# A minibinder against ribosomal protein uL14m

The target is large ribosomal subunit protein uL14m, from Bilateria.

Target sequence: MLDFLFLRSVPGTSGSLGAIQKMTRVRVVDNSALGNTPYHRPPRCIHVYNKSGVGKVGDQILLAIRGQKKKALIVGHRMPGSRMTPRFDSNNVVLIEDNGNPVGTRIKTPIPTSLRKREGEYSKVLAIAQNFV

Starting minibinder: SDDDYELDPNASIEDMIAFLRKVLRNYRRFIRNPAYSREERAIFRDEYRFYRRLYLRALRERAQ

Predicted complex (target, then binder):
Amino acid sequence: MLDFLFLRSVPGTSGSLGAIQKMTRVRVVDNSALGNTPYHRPPRCIHVYNKSGVGKVGDQILLAIRGQKKKALIVGHRMPGSRMTPRFDSNNVVLIEDNGNPVGTRIKTPIPTSLRKREGEYSKVLAIAQNFV
Amino acid sequence: SDDDYELDPNASIEDMIAFLRKVLRNYRRFIRNPAYSREERAIFRDEYRFYRRLYLRALRERAQ
């Protein structure tokens, strides 16, 4: 098997900054094929769809992933959020289509309960979540 | 499904090379697209260089 291990040896480490912004590497936590291929280093954020350029839970970002651009929804980050939001060990995202629907069929990690406030926007993402924290 | 990038664990070296060619073609197209900012194109350029290294290695392994 060719260089398969080189792709796998690039861990899902999001870098030392903890914030999700341009250049930040992220961890895809859904079961989508695009987010889980072995020939893929951690995706890199190329754009944050908000005015500040720093992504929080519920914000959309654009990723460079395996020769594609793909939107993703932030479902966790290492940077401390507002008082009522949890801090995660990594910068976690779920791949989405332009309409906000998830690409995968299951989210493998707990996601913040605060995201339930966005049910009108992300009902299908919330439907594939298994646990909330 | 037809955009499935997950490679079969039994994939041949030819399948790997074809996959890497597709990735490189796409990132080259993004690098050349003026709709992206200079910073965004730099990100695509970094991704291109990474996959180009894998591609060249795959060609060497096929030659062995």

All structures and outcomes here come from computation, and none was measured in an experiment.

## The first helix and the target's Arg66 loop

Against the starting design, our first reference, V23Q is predicted to make a poorer binder. Val23, on the binder's first helix, rests against the target's Arg66. With glutamine there, the complex can't be modelled reliably. A compact, nonpolar side chain probably suits arginine's hydrocarbon stem better than a longer, polar one.

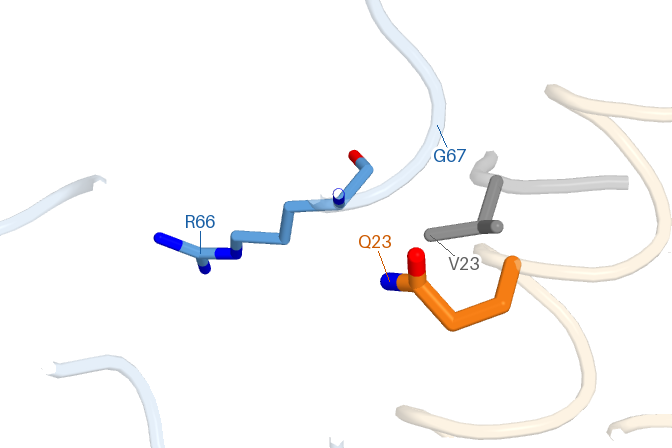
V23Q beside the target's Arg66 and Gly67, with the old side chain in gray, the new one in orange and target residues in blue. Throughout, dashed lines are the polar contacts of just the one model drawn; only those that persist from model to model count as bonds in the text.

With Y5N + A42W, the binder likely ranks above the reference. Neither original residue holds a steady contact. Now Asn5, in the N-terminal loop, forms a backbone hydrogen bond with the target's Arg66, and Trp42, on the second helix, lies against the target's Met23. The binder shifts, and its Phe50 leaves the target's Leu7. Either swap could explain the gain, and both carry forward in the new reference.

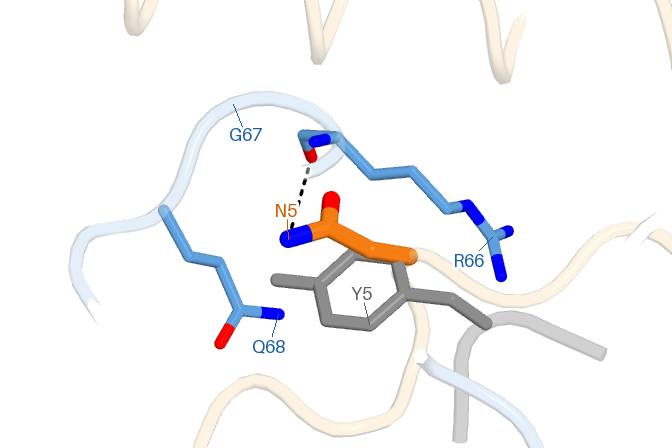
Y5N near the target's Arg66, Gly67 and Gln68.

With D2E + Y27R, predicted binding comes out far weaker than for the reference. The binder's Asp2 has no regular partner, but its Tyr27 hydrogen-bonds to the target backbone at Ile65, Arg66 and Gly67 and nestles against that loop. The mutant finds no dependable placement. Trading this ring for a positive charge beside Arg66 is the likelier cause, though the swaps aren't separated.

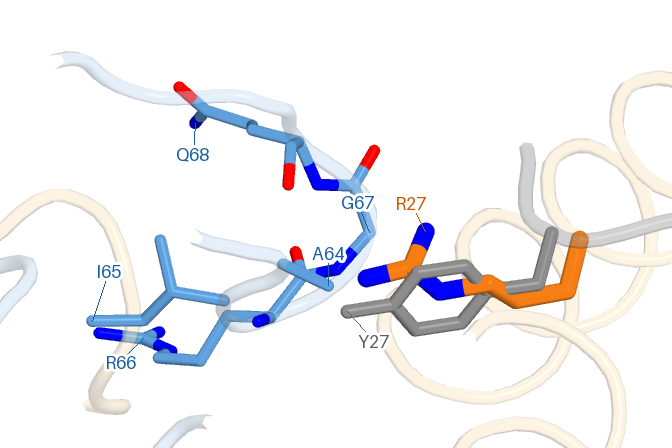
Y27R beside the target's Ile65, Arg66 and Gly67.

## The basic patch and the N-terminal loop

D46Q + L54G is predicted to leave the binder worse off than the reference. On its second helix, Asp46 forms salt bridges with the target's Arg25, Arg41 and Arg44, while Leu54 touches the target's Tyr39. How the mutant docks is uncertain. Glutamine gives up the charge, and glycine removes a side chain and tends to loosen helices, so both could contribute.

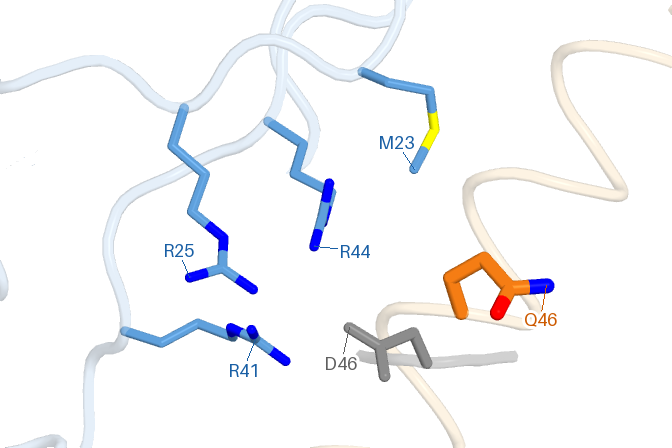
D46Q among the target's Arg25, Arg41 and Arg44.

With L7R, the binder is expected to rank above the reference. Leu7, in the binder's N-terminal loop, leans on the target's Tyr39, whereas Arg7 has no lasting contact and the binder settles differently. The contacts don't explain the gain. This mutant becomes the reference.

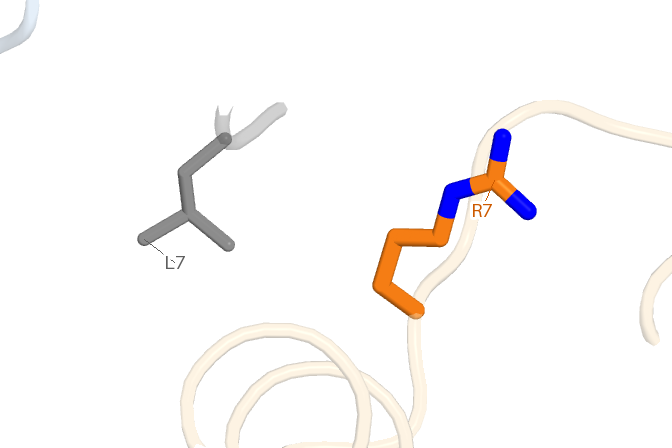
L7R, with no target residue near enough to draw.

With E40R + E47F, modelled binding is far weaker than for the reference. On the binder's second helix, Glu40 touches the target's Ile46, and Glu47 pairs with the target's Arg25 and Arg41. No convincing complex emerges for the mutant. Removing two acids and adding a base plausibly clashes with such a positive surface.

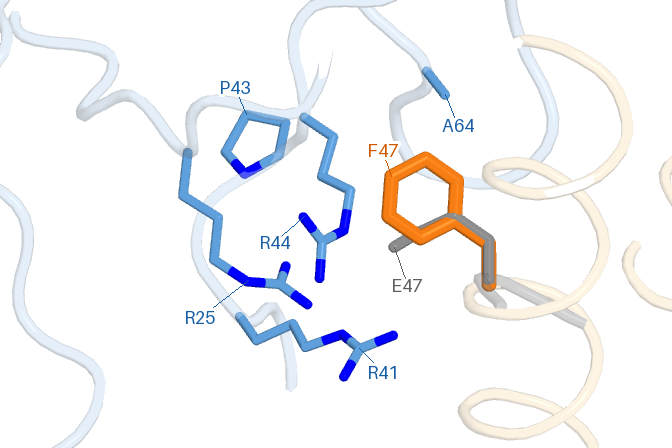
E47F facing the target's Arg25, Arg41 and Arg44.

Against the reference, Y36E + E47L is predicted to give a much poorer binder. Tyr36, in the loop between the binder's helices, lies along the target's Lys69 and hydrogen-bonds to it. The mutant has no trustworthy bound structure. Leucine can't replace Glu47's salt bridges, but the loop swap may matter too.

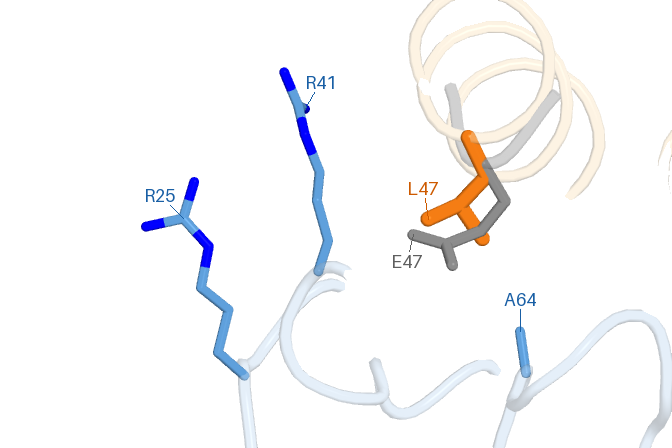
E47L near the target's Arg25 and Arg41.

With D4H, the binder likely ranks alongside the reference. Neither aspartate nor histidine at this N-terminal loop position engages the target consistently, which may be why the charge matters little. Asp4 stays.

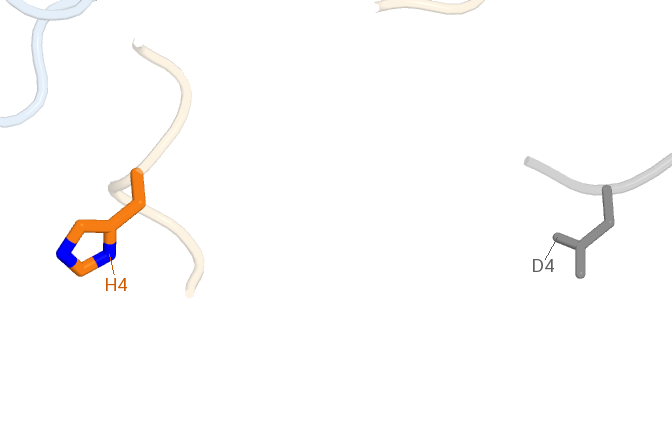
D4H, with no target residue within drawing range.

With E40M + D46F, computed binding falls far below that of the reference. The binder's Met40 only grazes the target's Ile46 and Leu62. Its Phe46 rests on the target's Met23 and Arg44, without aspartate's salt bridges. The binder moves: Glu47 trades the target's Arg41 for Arg44, Trp42 leaves Met23, and Tyr36 loses its hydrogen bond to Lys69. Nonpolar contact seems a poor substitute for charge pairing here, though neither swap is tested alone.

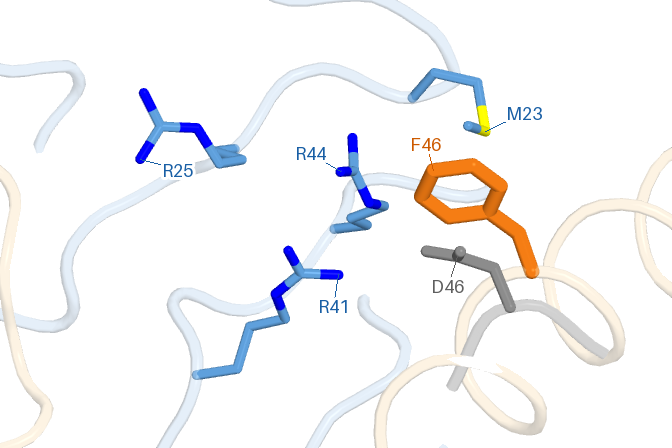
D46F beside the target's Met23, Arg25, Arg41 and Arg44.

## Both helices and their flanking loops

V23H + I43K is predicted to leave a far poorer binder than the reference. The binder's Val23 sits on the target's Arg66, and its Ile43 fits among the target's Met23, Arg44 and Ile46. The mutant can't be placed with confidence. Histidine adds polar bulk, while lysine brings a positive charge to a partly greasy site next to an arginine. Either could be disruptive.

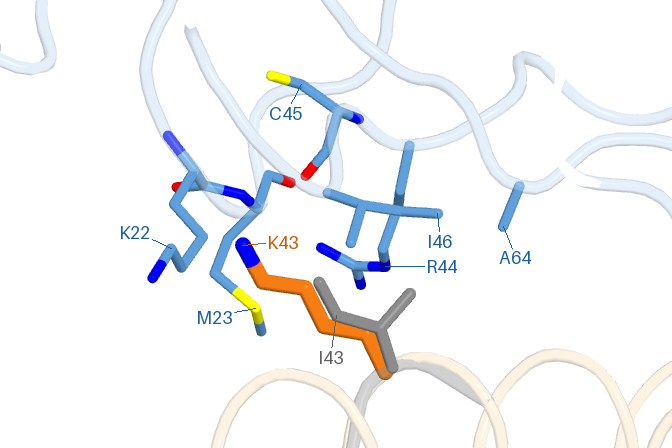
I43K among the target's Met23, Arg44 and Ile46.

With D8A, the binder is expected to rank level with the reference. This N-terminal loop position has no steady hold on the target before or after, so there is apparently little to lose. The reference keeps Asp8.

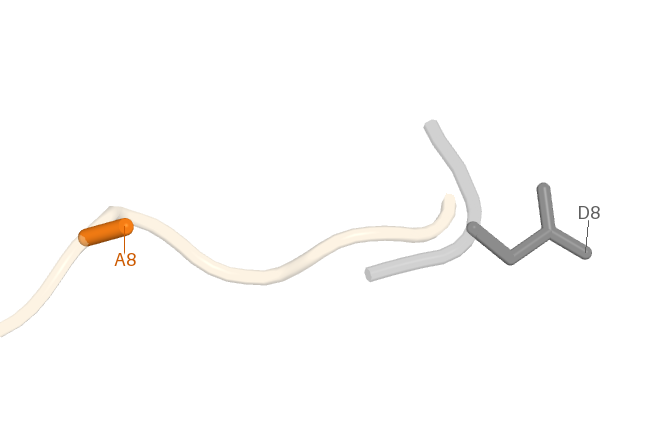
D8A, with no target residue close enough to show.

With N26P, predicted binding is much weaker than for the reference. Asn26, on the binder's first helix, hydrogen-bonds to the backbone of the target's Gly67. Proline still touches Gly67 but can't make that bond, and the binder's Phe30 loses contact with the target's Gln68. Proline may also distort the helix.

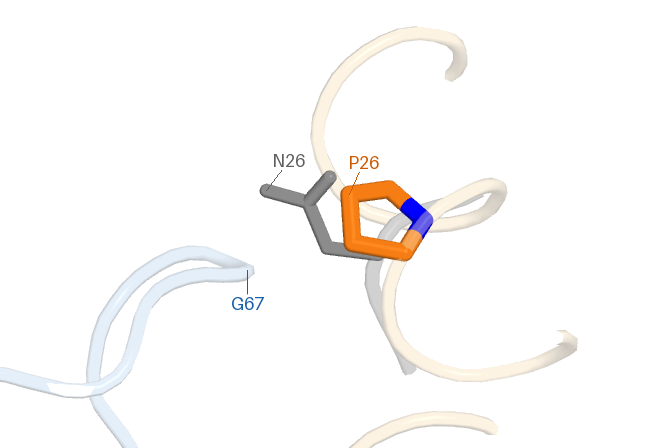
N26P next to the target's Gly67.

Against the reference, W42R is predicted to make a much poorer binder. The binder's Trp42 covers the target's Met23, while arginine finds no stable partner. Because this swap stands alone, it suggests that the broad aromatic ring against methionine is valuable.

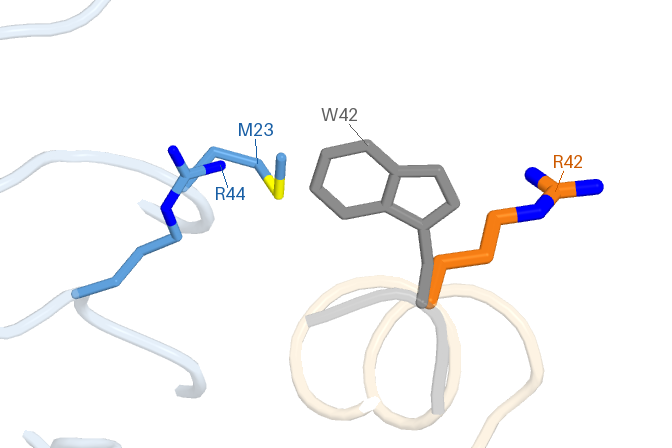
W42R near the target's Met23 and Arg44.

With M16V + F44T, the binder likely ranks far below the reference. Its Met16, on the first helix, only brushes the target's Tyr39, but its Phe44, on the second, sits against the target's Ile46, Ala64 and Lys69. The mutant's placement is unresolved. Small, polar threonine probably can't cover that surface, making F44T the stronger suspect without isolating it.

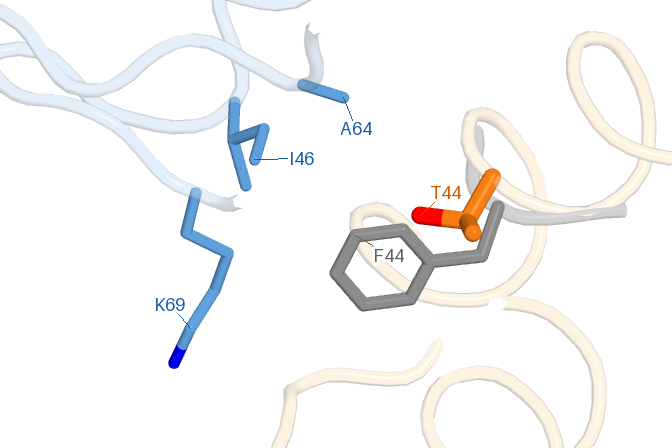
F44T facing the target's Ile46, Ala64 and Lys69.

With Y36E alone, modelled binding comes out far weaker than for the reference. Glutamate replaces tyrosine's packing and hydrogen bond with a salt bridge to the target's Lys69, and the binder's Glu40 pairs with that lysine too. The binder shifts: Phe19 reaches the target's Thr37, Asn26 moves its hydrogen bond from Gly67 to Arg66, and Tyr27 loses its bonds to the Ile65 and Arg66 backbone. The two acids may be drawing the binder out of a better fit.

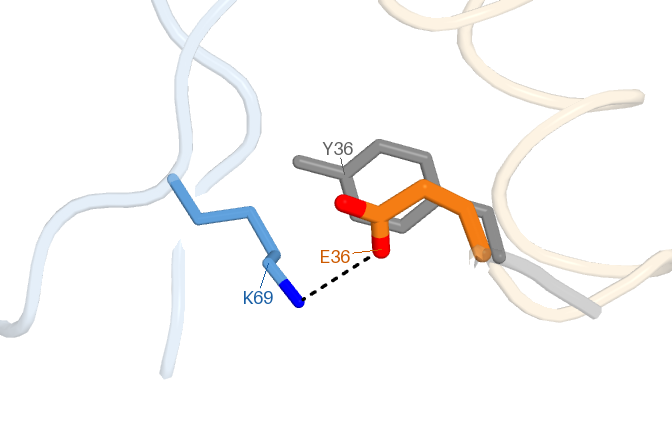
Y36E beside the target's Lys69.

V23W + F30L is predicted to leave the binder far behind the reference. On the first helix, Val23 meets the target's Arg66 and Phe30 meets the target's Gln68. The mutant yields no reliable complex. Tryptophan may crowd the site, consistent with the other larger residues tried at position 23, though losing Phe30's ring could also hurt.

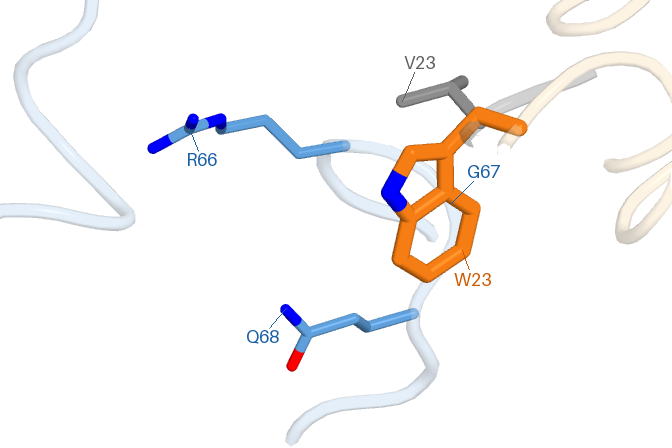
V23W near the target's Arg66, Gly67 and Gln68.

With W42D, the binder is expected to rank well below the reference, a large drop. Aspartate loses tryptophan's contact with the target's Met23 and gains no steady one, despite the target's Arg44 nearby. Since both charges fare badly here, the missing ring is the simplest explanation.

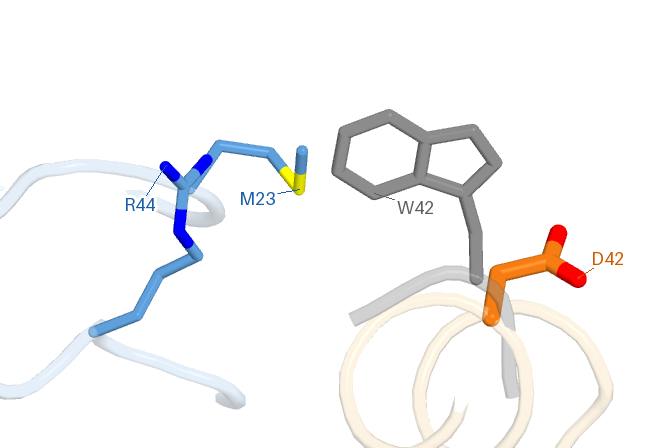
W42D near the target's Met23 and Arg44.

## Around the target's Ile46 and Lys69

With E40N, computed binding is stronger than for the reference. Both side chains touch the target's Ile46, so the contacts don't account for the difference. A short, neutral residue may sit more comfortably by isoleucine than a charged one. Asn40 joins the reference.

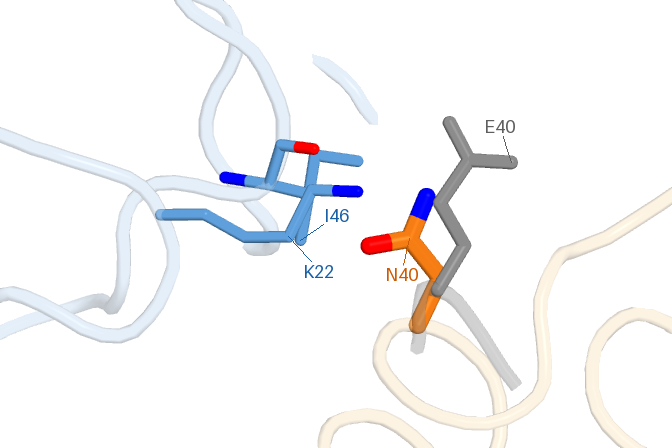
E40N near the target's Lys22 and Ile46.

Against this reference, K22R + Y36E is predicted to give a better binder. Position 22, on the binder's first helix, has no steady target contact as lysine or arginine. Glu36 replaces tyrosine's contacts with a salt bridge to the target's Lys69. The binder's Phe44 gains contact with that lysine, and its Arg53 no longer sits close to the like-charged Arg41 of the target.

Y36E fared much worse when Glu40 was present. With Asn40, there is no second acid to compete for Lys69, which may explain the reversal, although a role for K22R can't be excluded. Both swaps are kept.

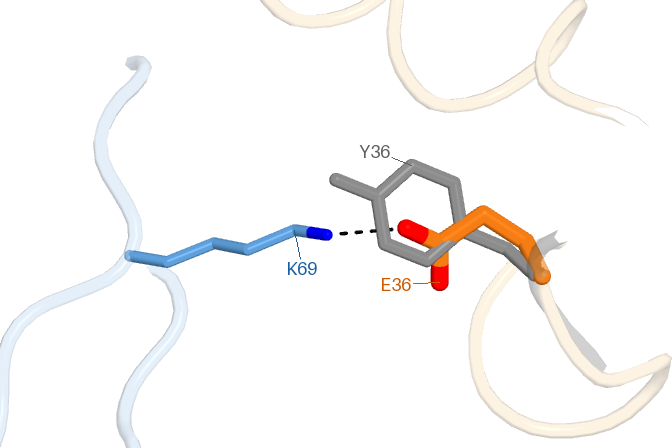
Y36E paired with the target's Lys69.

## What this target wants

The best design overall carries Y5N + L7R + K22R + Y36E + E40N + A42W. It is predicted to bind far better than the starting design, with a confidently modelled interface.

Final sequence: SDDDNERDPNASIEDMIAFLRRVLRNYRRFIRNPAESRENRWIFRDEYRFYRRLYLRALRERAQ

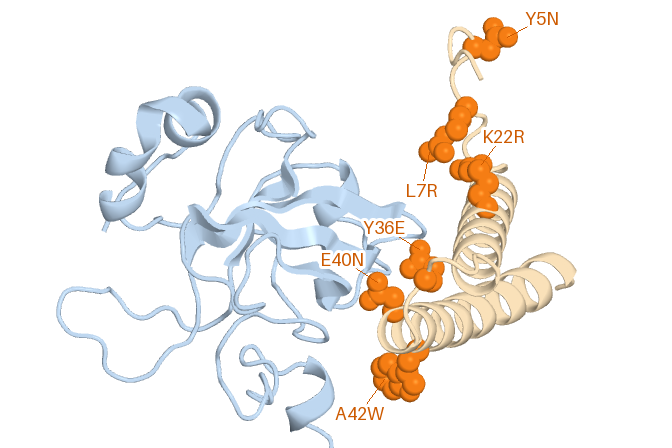
The final complex, with the target in pale blue, the binder in pale orange and the changed side chains as orange spheres.

The predictions favor a first helix that fits closely against the target's Arg66 and Gly67. Compact Val23 supplies packing, while Asn26 and Tyr27 hydrogen-bond to the target backbone, flanked by Phe19 and Phe30. Avoid larger residues at 23 and proline at 26.

On the second helix, they favor nonpolar side chains over the target's Met23, Ile46 and Ala64: aromatic Trp42, branched Ile43 and aromatic Phe44. Avoid either charge at 42. Next to these, acidic Asp46 and Glu47 meet the target's Arg25 and Arg41. Every mutant that replaces Ile43, Phe44 or either of these acids is predicted to bind worse, though always with a second swap present.

Near the target's Lys69, the predictions favor Glu36 alongside neutral Asn40, tested with Arg22 in place, and disfavor acids at both 36 and 40. Binder positions 4 and 8 appear to tolerate the swaps tried.